Interviewer: What is the target?

Designer: A bacterial beta-methylmalyl-CoA dehydratase, paired here with a 90-residue minibinder. All the structures and binding effects we discuss are predicted by computation, not measured.

Interviewer: The target sequence is MSPTVSHTSHPRGGLYYEDFEIGVVVSHRLTRTVTQMDNVLFSSLTLNPQPLHIDAHFCATETEWGRPLMNSLFTLGLMIGISVNDLTLGTTIGNLGMSEVRFPAPLFEGDTVHATTEVAAKRLSRSRPDAGIVDFIHRAYRQDEVLVAECRRQAFMCRRPAASGA

The starting binder is MKLEDLDTAELYAKLKELAKEAKSEEELLEAVEEYLEESDLKDFAETGDEEDVKEYLEDIAIDLVFLGLSQENAEKATMDLYKKYFGADQ

Structure prediction before any mutation:
């Protein structure tokens, strides 16, 4: 008989370090259509005055895009946020860093984003017994399956609490 | 000495205690520096594998940031100790 293993998930639904399997790719359940309100809100919140995102006349007359381009940092945040409900809600200690951030294609108002997350690597913390580090690769796609954002994110993740006492 | 011989859970618990007691980042840094110099980490650093010690101290630095130190001070507390035992790569 195997040792007792807790089947209790985290109350908010996030996975623990032990639940992640290297090489697994999750296609996230949430999707989202992006809008010009998103550009205006994000630009205002982040004090980004770039007309590329918020000035339709400038975009039409002075850019090759012809219309407002979605702010890349908004797209990055949306991609990661889509993953949270499936993977890490309540179980993330924090972000350790992001790397290999790419925006290979533009995103515009009316596009619908869906995302995947791959577990690229994981290791236990050597210093604290209740945590591990998981490397995620996040990818975001348009409705026509074009890749619009990608990053590698190193996350500091909770370990599963012991079901029985030490 | 291998990492498995160090009571890493007790060391982390002590760091958490110091973070709760400190009234400022400066006070926390001083307490951490003093503690790390006096802890069993000294024995691990003196007799352990250099790469194992380096990796452990990197994880301690992560912990220290989450406990309230700036990145610069977390690195100071851990990398100064690493350099003491293994010398500087300048």
């Amino acid at each position: 008989m195997s040792p007792t293993v807790s089947h209790t998930s985290h109350p908010r639904g996030g996975l623990y370090y032990e639940d992640f399997e290297i090489g697994v790719v999750v296609s996230h359940r949430l999707t989202r259509t992006v809008t010009q309100m998103d550009n205006v809100l994000f630009s205002s919140l982040t004090l980004n005055p770039q007309p590329l995102h918020i000035d339709a006349h400038f975009c039409a007359t002075e850019t090759e895009w012809g219309r407002p381009l979605m702010n890349s940092l908004f797209t990055l945040g949306l991609m990661i946020g889509i993953s949270v409900n499936d993977l890490t809600l309540g179980t993330t200690i924090g972000n350790l860093g992001m790397s290999e951030v790419r925006f290979p294609a533009p995103l515009f108002e009316g596009d619908t984003v869906h995302a995947t997350t791959e577990v690229a690597a994981k290791r236990l913390s050597r210093s604290r017994p209740d945590a591990g580090i998981v490397d995620f690769i996040h990818r975001a796609y348009r409705q026509d399956e074009v890749l619009v954002a990608e990053c590698r994110r190193q996350a500091f993740m909770c370990r599963r609490p012991a079901a029985s006492g030490a | 000495m291998k990492l498995e011989d160090l009571d890493t859970a007790e060391l982390y618990a002590k760091l958490k205690e110091l973070a709760k007691e400190a009234k400022s980042e400066e006070e926390l840094l001083e307490a951490v520096e003093e503690y790390l110099e006096e802890s069993d980490l000294k024995d691990f650093a003196e007799t352990g594998d250099e790469e194992d010690v380096k990796e452990y101290l990197e994880d301690i630095a992560i912990d220290l940031v989450f406990l309230g130190l700036s990145q610069e001070n977390a690195e100071k507390a851990t990398m100064d100790l690493y350099k003491k035992y293994f010398g500087a790569d300048q």

Where is the site?

Designer: The target's strands contribute a largely hydrophobic patch, including Ile93, Gly94, Leu96 and Phe156. Nearby, Arg123 leads into an arginine-rich loop running from Ser125 to Asp130. Residues numbered above 90 are always the target's, and the rest are the binder's. Each trial is compared with the baseline, the best design so far.

Interviewer: The first trial combines T8V, E55M and I60V. Thr8, in helix 1, grazes the loop. In helix 4, Glu55 forms a salt bridge with Arg126 and Ile60 rests on Ser127. Do these substitutions compromise recognition?

Designer: No, predicted recognition improves, and this becomes the baseline. Met55 gives up the salt bridge but still lies against Arg126, while Val8 and Val60 only brush the loop. Methionine may suit the hydrocarbon portion of arginine, though no substitution can be credited individually.

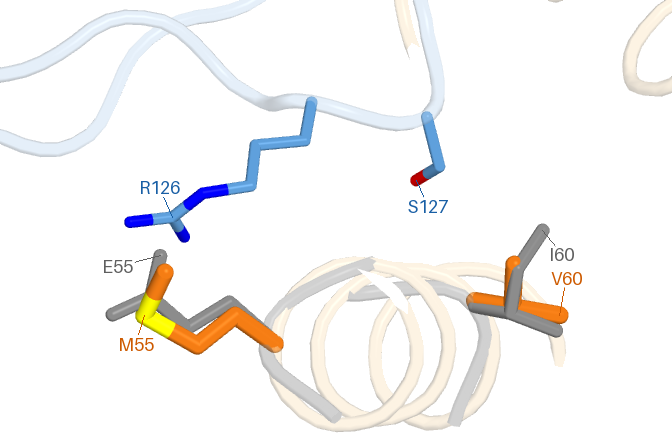
E55M and I60V beside Arg126 and Ser127, with old side chains gray, new ones orange and target residues blue. In every panel, a dashed line is a polar contact in that particular model; some don't hold up in repeat predictions, and the text doesn't count them.

Interviewer: Next come M55L, Y56Q and D63W, all in helix 4. Met55 touches Arg126, Tyr56 covers Arg126 and Ser127, and Asp63 hydrogen-bonds to Ser127 and contacts Arg128. Do they weaken binding?

Designer: Yes, predicted binding falls sharply, and no reliable pose emerges. Losing an aromatic face could hurt, as could forcing tryptophan into a small polar residue's place.

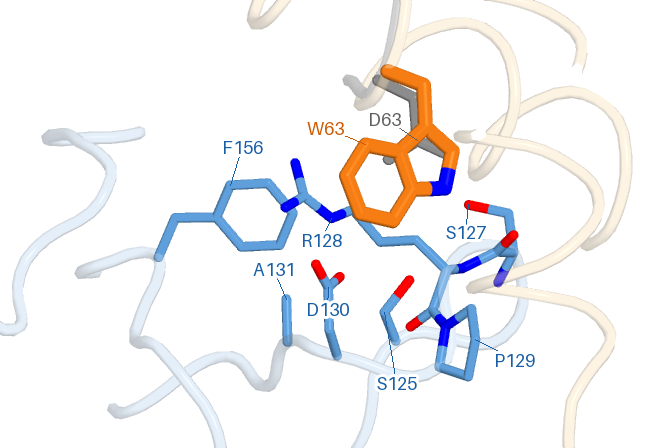
D63W near Ser127 and Arg128, overlaid on the earlier pose.

Interviewer: Tyr12, in helix 1, hydrogen-bonds to Arg128 and lies against it, while Met55 meets Arg126. Comment on whether Y12Q with M55W favours or disfavours binding.

Designer: The pair strongly disfavours it in the prediction, leaving the binder's placement uncertain. Glutamine can hydrogen-bond but offers arginine no ring, and tryptophan may be too bulky at 55.

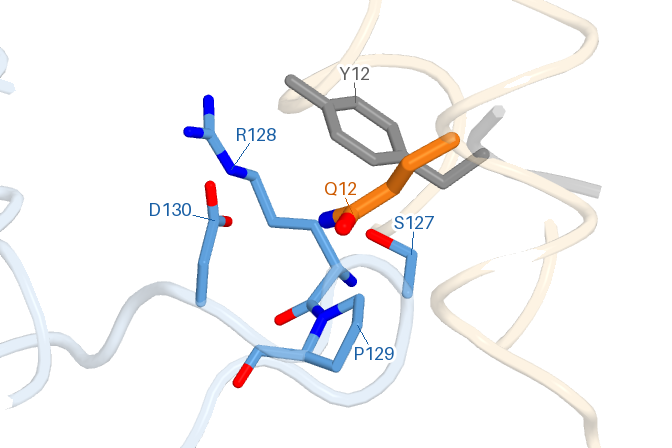
Y12Q near Arg128 and Pro129, overlaid on the earlier pose.

Interviewer: Val8 and Val60 skim the loop, and Tyr56 sits against Arg126 and Ser127. Is binding preserved in the V8I, Y56V, V60L variant?

Designer: No, it's predicted to be greatly reduced. Ile8 and Leu60 both press on Ser127, and Leu60 adds a backbone hydrogen bond. But Val56 hardly reaches the loop, and Asp59 loses its salt bridge to Arg126. The extra packing apparently cannot replace the ring.

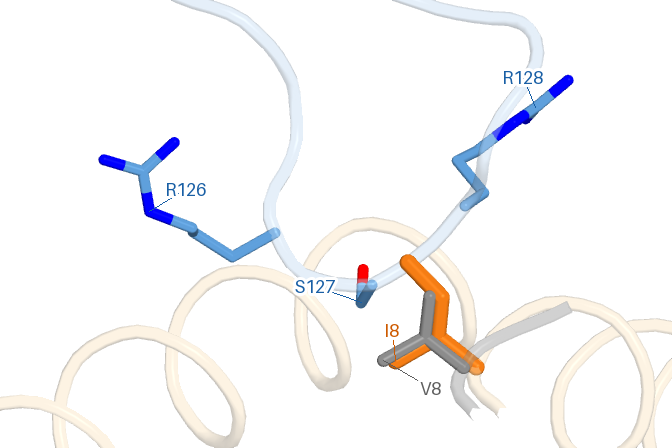
V8I beside Arg126, Ser127 and Arg128.

Interviewer: Along with Tyr56, Asp59 in helix 4 engages the loop, hydrogen-bonding to Arg126's backbone and Ser127, and forming salt bridges with Arg123 and Arg126. If we introduced Y56F and D59E, should we expect improvement?

Designer: No, expect a steep decline, with no dependable pose. Glutamate keeps the charge, but its extra carbon may misplace the carboxylate. The missing tyrosine hydroxyl is another possible cause.

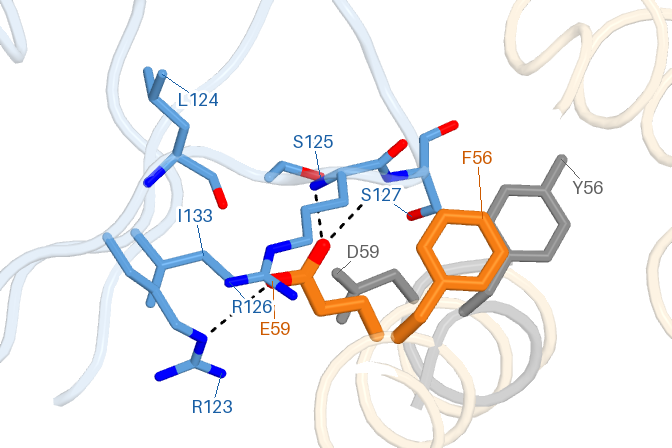
D59E and Y56F near Arg123, Arg126 and Ser127.

Interviewer: Leu3, in a binder loop, touches Arg126. In helix 4, Ile62 contacts Leu96 and Phe156, and Phe66 covers those plus Ile93 and Gly94. Do L3I, I62L and F66E compromise recognition?

Designer: Yes, predicted recognition is severely compromised, and the complex cannot be modelled reliably. I suspect F66E most, since burying a charge against hydrophobic residues is costly.

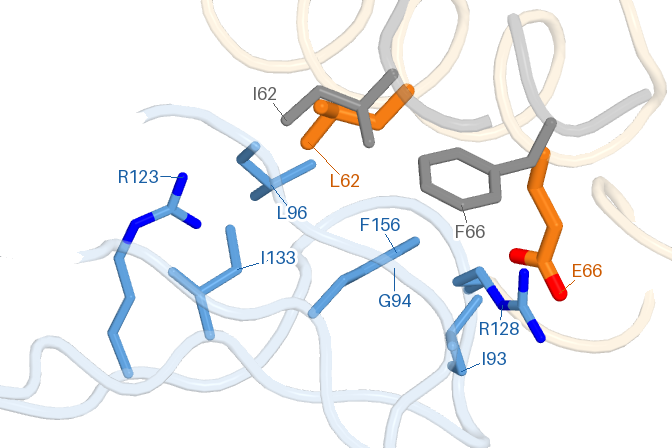
F66E and I62L near Ile93, Leu96 and Phe156, overlaid on the earlier pose.

Interviewer: What about L3Y with L41I? Leu3 leans on Arg126, while Leu41, in helix 3, has no lasting target contact. Do they weaken binding?

Designer: No, they strengthen predicted binding, and both are carried forward. Tyr3 keeps the packing and adds a hydrogen bond to Arg126's backbone, and Val8 now settles against Ser127. Ile41 stays off the interface, so tyrosine is the likelier contributor.

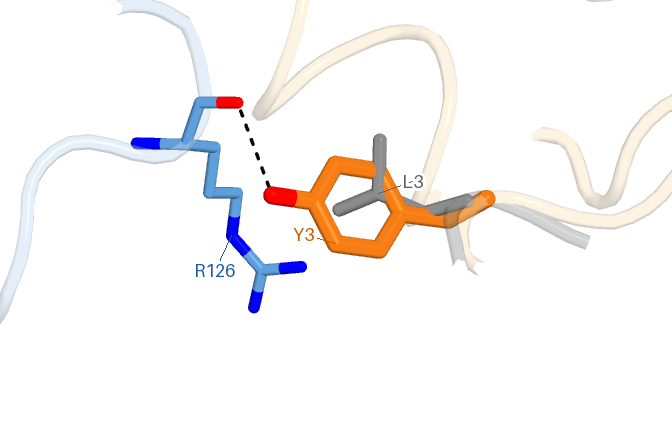
L3Y beside Arg126.

Interviewer: Neither Leu29, in helix 2, nor Asp49, in a loop, steadily touches the target. Comment on whether L29Q with D49E favours or disfavours binding.

Designer: It does neither in the prediction, so the baseline stays. Both new side chains remain clear of the target, which probably explains the indifference.

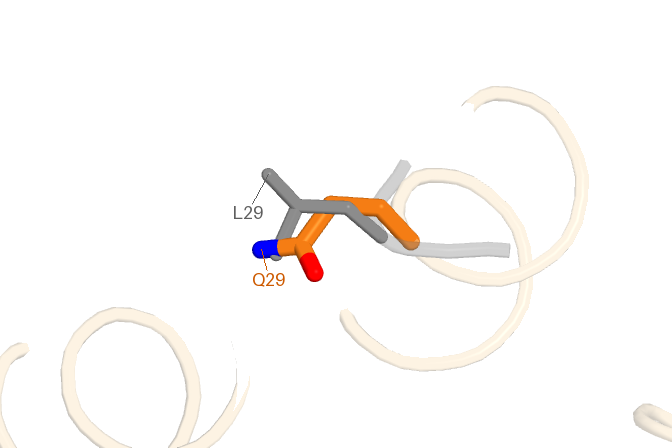
L29Q, with no target residue close enough to draw.

Interviewer: Leu11, in helix 1, makes no steady target contact, and Tyr56 lies on Arg126 and Ser127. Is binding preserved in the L11N, Y56F variant?

Designer: Preserved and improved, by prediction, making this the baseline. Phe56 keeps the same partners and Asn11 gains none, so the contacts don't explain the improvement. The hydroxyl at 56 does look dispensable, which points to D59E as the earlier problem.

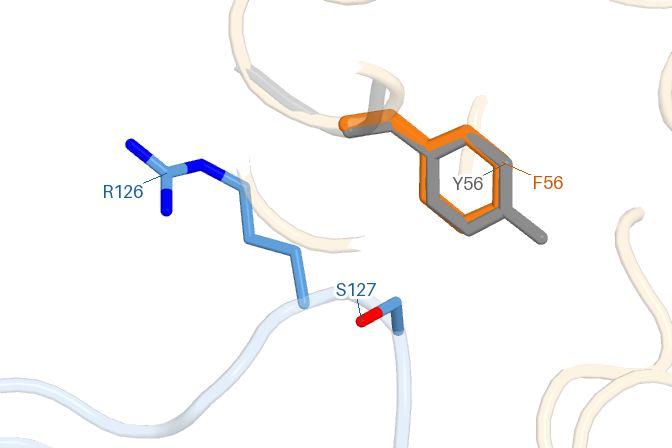
Y56F beside Arg126 and Ser127.

Interviewer: Asp59 now pairs with Arg123 and hydrogen-bonds to Arg126's backbone and Ser127. Ile62 meets Leu96 and Phe156. If we introduced D59F and I62V, should we expect improvement?

Designer: No, expect a large decline and no trustworthy pose. Phenylalanine cannot form a salt bridge or side-chain hydrogen bond, and valine may reach the patch less well.

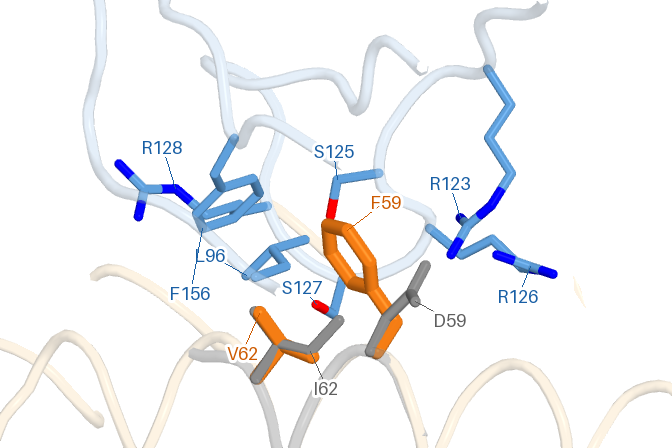
D59F and I62V near Leu96, Arg123 and Phe156, overlaid on the earlier pose.

Interviewer: Ala9, in helix 1, grazes Pro129. Tyr12 hydrogen-bonds to Arg128 and lies against it and Pro129, while Phe66 spans the patch. Do A9G, Y12F and F66V compromise recognition?

Designer: Yes, predicted recognition is compromised, though less severely than in the earlier setbacks. Gly9 still brushes Pro129, but Phe12 retains only its packing on Arg128. Val66 keeps Ile93 and Phe156 while losing Gly94 and Leu96. Both arginine contact and hydrophobic coverage thin out, and either could be responsible.

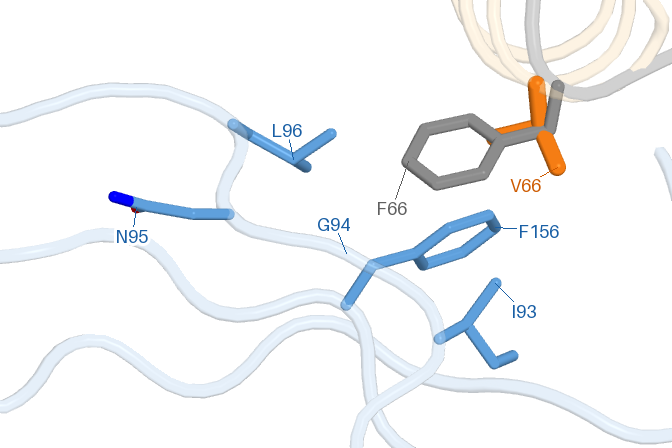
F66V beside Ile93, Gly94, Leu96 and Phe156.

Interviewer: Tyr3 and Tyr12 hydrogen-bond to Arg126's backbone and Arg128, respectively, and Ile62 touches Leu96 and Phe156. Do Y3F, Y12F and I62F weaken binding?

Designer: Yes, predicted binding drops greatly. Both former tyrosines still rest on their arginines, but without the hydrogen bonds, and Phe12 loses Pro129. Phe62 contacts only Leu96, suggesting that a larger hydrophobic residue need not fit better.

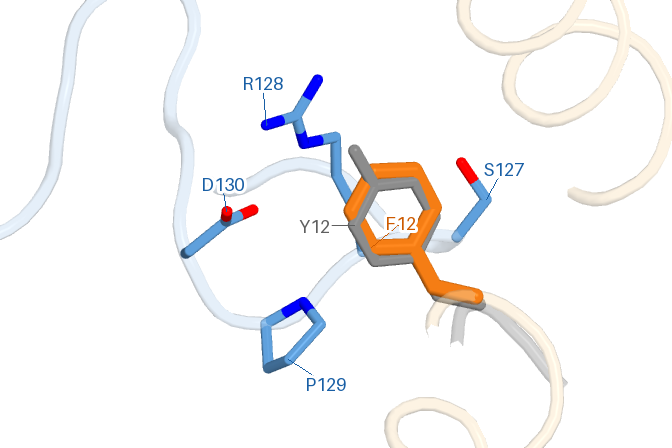
Y12F beside Arg128 and Pro129.

Interviewer: Asp59 links Arg123 and the loop, while Asp63 engages Ser127 and Arg128. Comment on whether D59N with D63N favours or disfavours binding.

Designer: It heavily disfavours predicted binding, and no clear pose remains. Asparagine is close to aspartate in shape but neutral, so negative charge probably matters beside these arginines. The pair doesn't reveal which aspartate matters more.

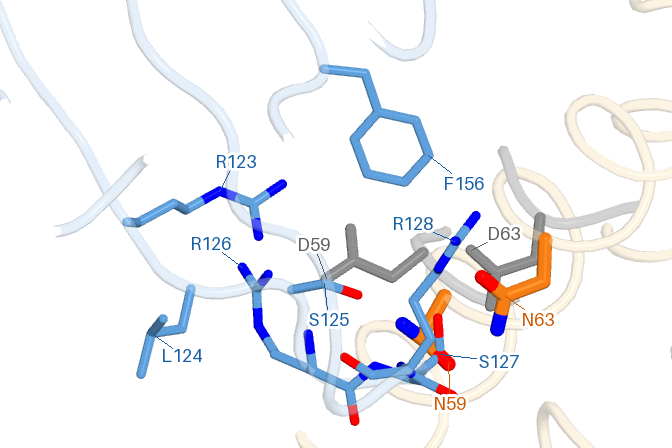
D59N and D63N near Arg123, Ser127 and Arg128, overlaid on the earlier pose.

Interviewer: Ala9 just reaches Pro129, and Phe56 covers Arg126 and Ser127. Is binding preserved in the A9V, F56I variant?

Designer: No, it's much reduced in the prediction. Val9 meets Pro129 more fully, but Ile56 loses Ser127, and Tyr3's hydrogen bond to Arg126 disappears. As with valine at 56, a branched side chain seems a poor replacement for a flat ring.

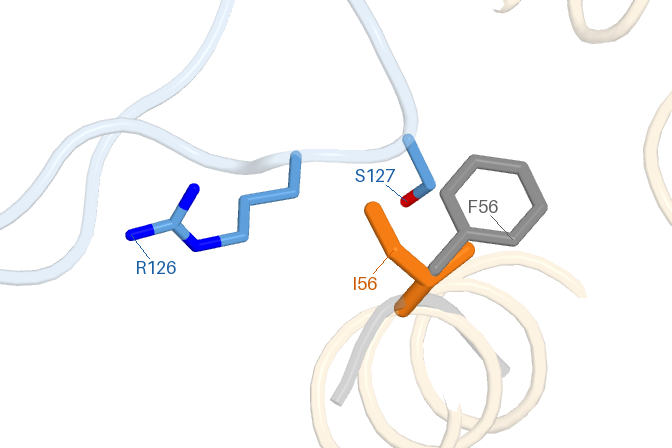
F56I beside Arg126 and Ser127.

Interviewer: Tyr3 holds Arg126 by packing and a hydrogen bond, and Phe66 covers the patch. If we introduced Y3F and F66A, should we expect improvement?

Designer: No, expect a major decline. Phe3 keeps only the packing, and Ala66 has no persistent target contact. Its methyl group is presumably too short to reach the patch.

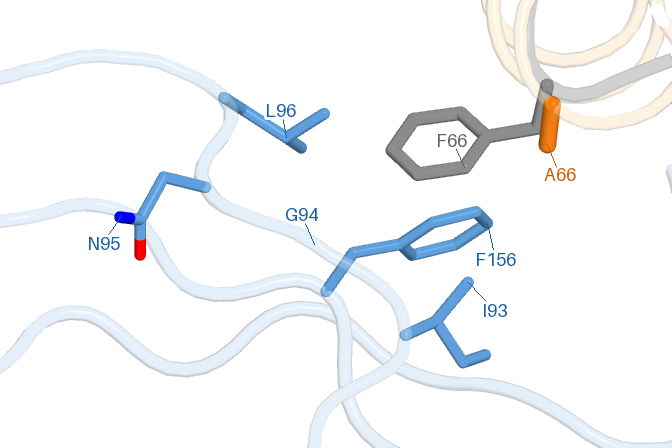
F66A near Ile93, Gly94, Leu96 and Phe156.

Interviewer: Ala9 skims Pro129, and Tyr12 contacts Pro129 and hydrogen-bonds to Arg128. Do A9P and Y12E compromise recognition?

Designer: Yes, predicted recognition suffers badly. Glu12 touches both residues but forms neither a hydrogen bond nor a salt bridge. Pro9 still grazes Pro129, and Val8 gains contact with it. Meanwhile, Asp63 loses its hydrogen bond to Ser127, and Lys16 comes near the similarly charged Arg128. Proline may distort helix 1, and an acid near arginine doesn't guarantee pairing.

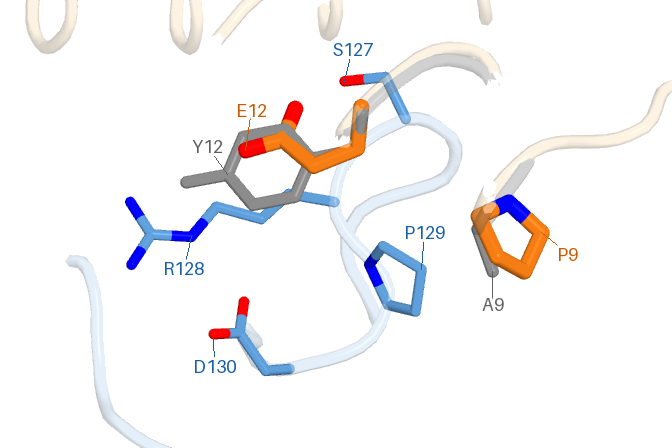
Y12E and A9P beside Arg128 and Pro129.

Interviewer: Asp59 makes the Arg123 salt bridge, and Phe66 rests across the hydrophobic strands. Do D59Q and F66W weaken binding?

Designer: Yes, predicted binding is far weaker, with no convincing pose. Glutamine is neutral and longer than aspartate, and tryptophan may not fit the patch. Every variant altering Asp59 has left the pose uncertain, though each carried another substitution.

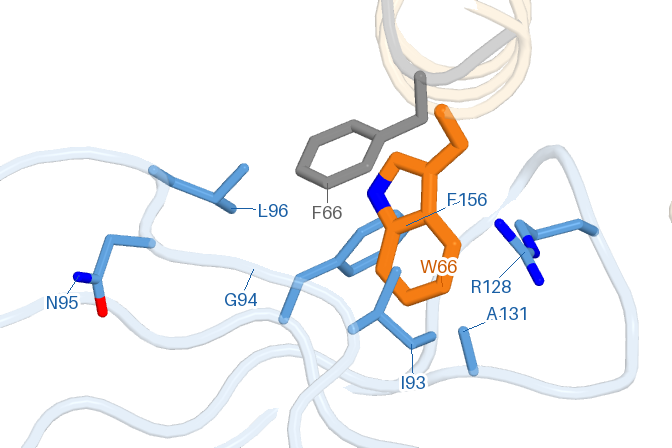
F66W near Ile93, Leu96 and Phe156, overlaid on the earlier pose.

Interviewer: Tyr3 hydrogen-bonds to Arg126's backbone, Val8 now contacts Ser127 and Arg128, and Met55 lies along Arg126. Comment on whether Y3F, V8T and M55E favour or disfavour binding.

Designer: They strongly disfavour it in the prediction. Glu55 restores the original salt bridge with Arg126, but Phe3 lacks the hydrogen bond and Thr8 loses Arg128. Regaining that charge pair apparently doesn't compensate.

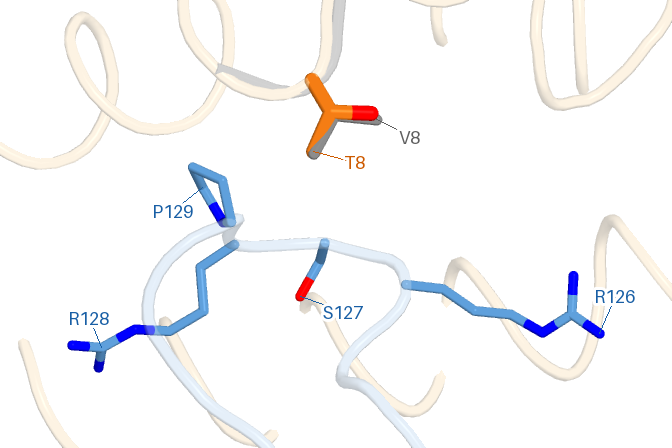
V8T beside Ser127 and Arg128.

Interviewer: Which design is best overall?

Designer: The baseline carrying L3Y, T8V, L11N, L41I, E55M, Y56F and I60V. It is predicted to bind far better than the start, with a confidently modelled interface.

Its sequence is MKYEDLDVAENYAKLKELAKEAKSEEELLEAVEEYLEESDIKDFAETGDEEDVKMFLEDVAIDLVFLGLSQENAEKATMDLYKKYFGADQ

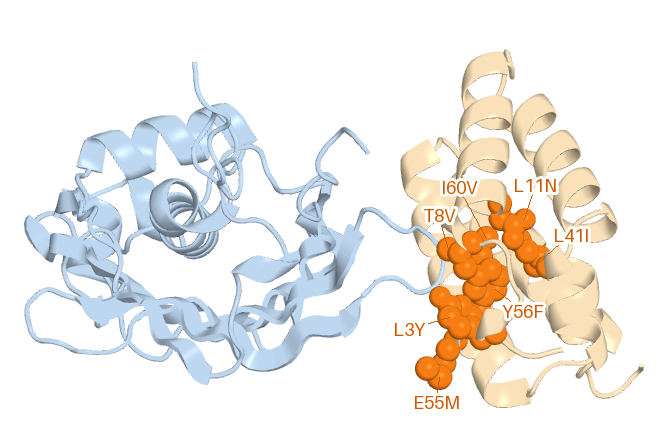
The final complex, with the target pale blue, the binder pale orange and side chains differing from the start as orange spheres.

Interviewer: What does this target want from a binder?

Designer: The predictions favour a binder that grips the arginine-rich loop while covering the hydrophobic patch. For the loop, they favour short acidic side chains: Asp59 for Arg123 and Arg126's backbone, and Asp63 for Ser127. They also favour tyrosines at 3 and 12, which both pack against and hydrogen-bond to Arg126 and Arg128, and a ring at 56. Val8, Met55 and Val60 supply nonpolar packing around these. For the patch, they favour Ile62 against Leu96 and Phe156, with Phe66 extending over Ile93 and Gly94.

They argue against neutralising or lengthening the aspartates, removing the tyrosine hydroxyls, replacing the ring at 56 with a branched side chain, putting proline into helix 1, or making 66 small, charged or bulkier. Because substitutions always came in groups, each of these preferences is an inference.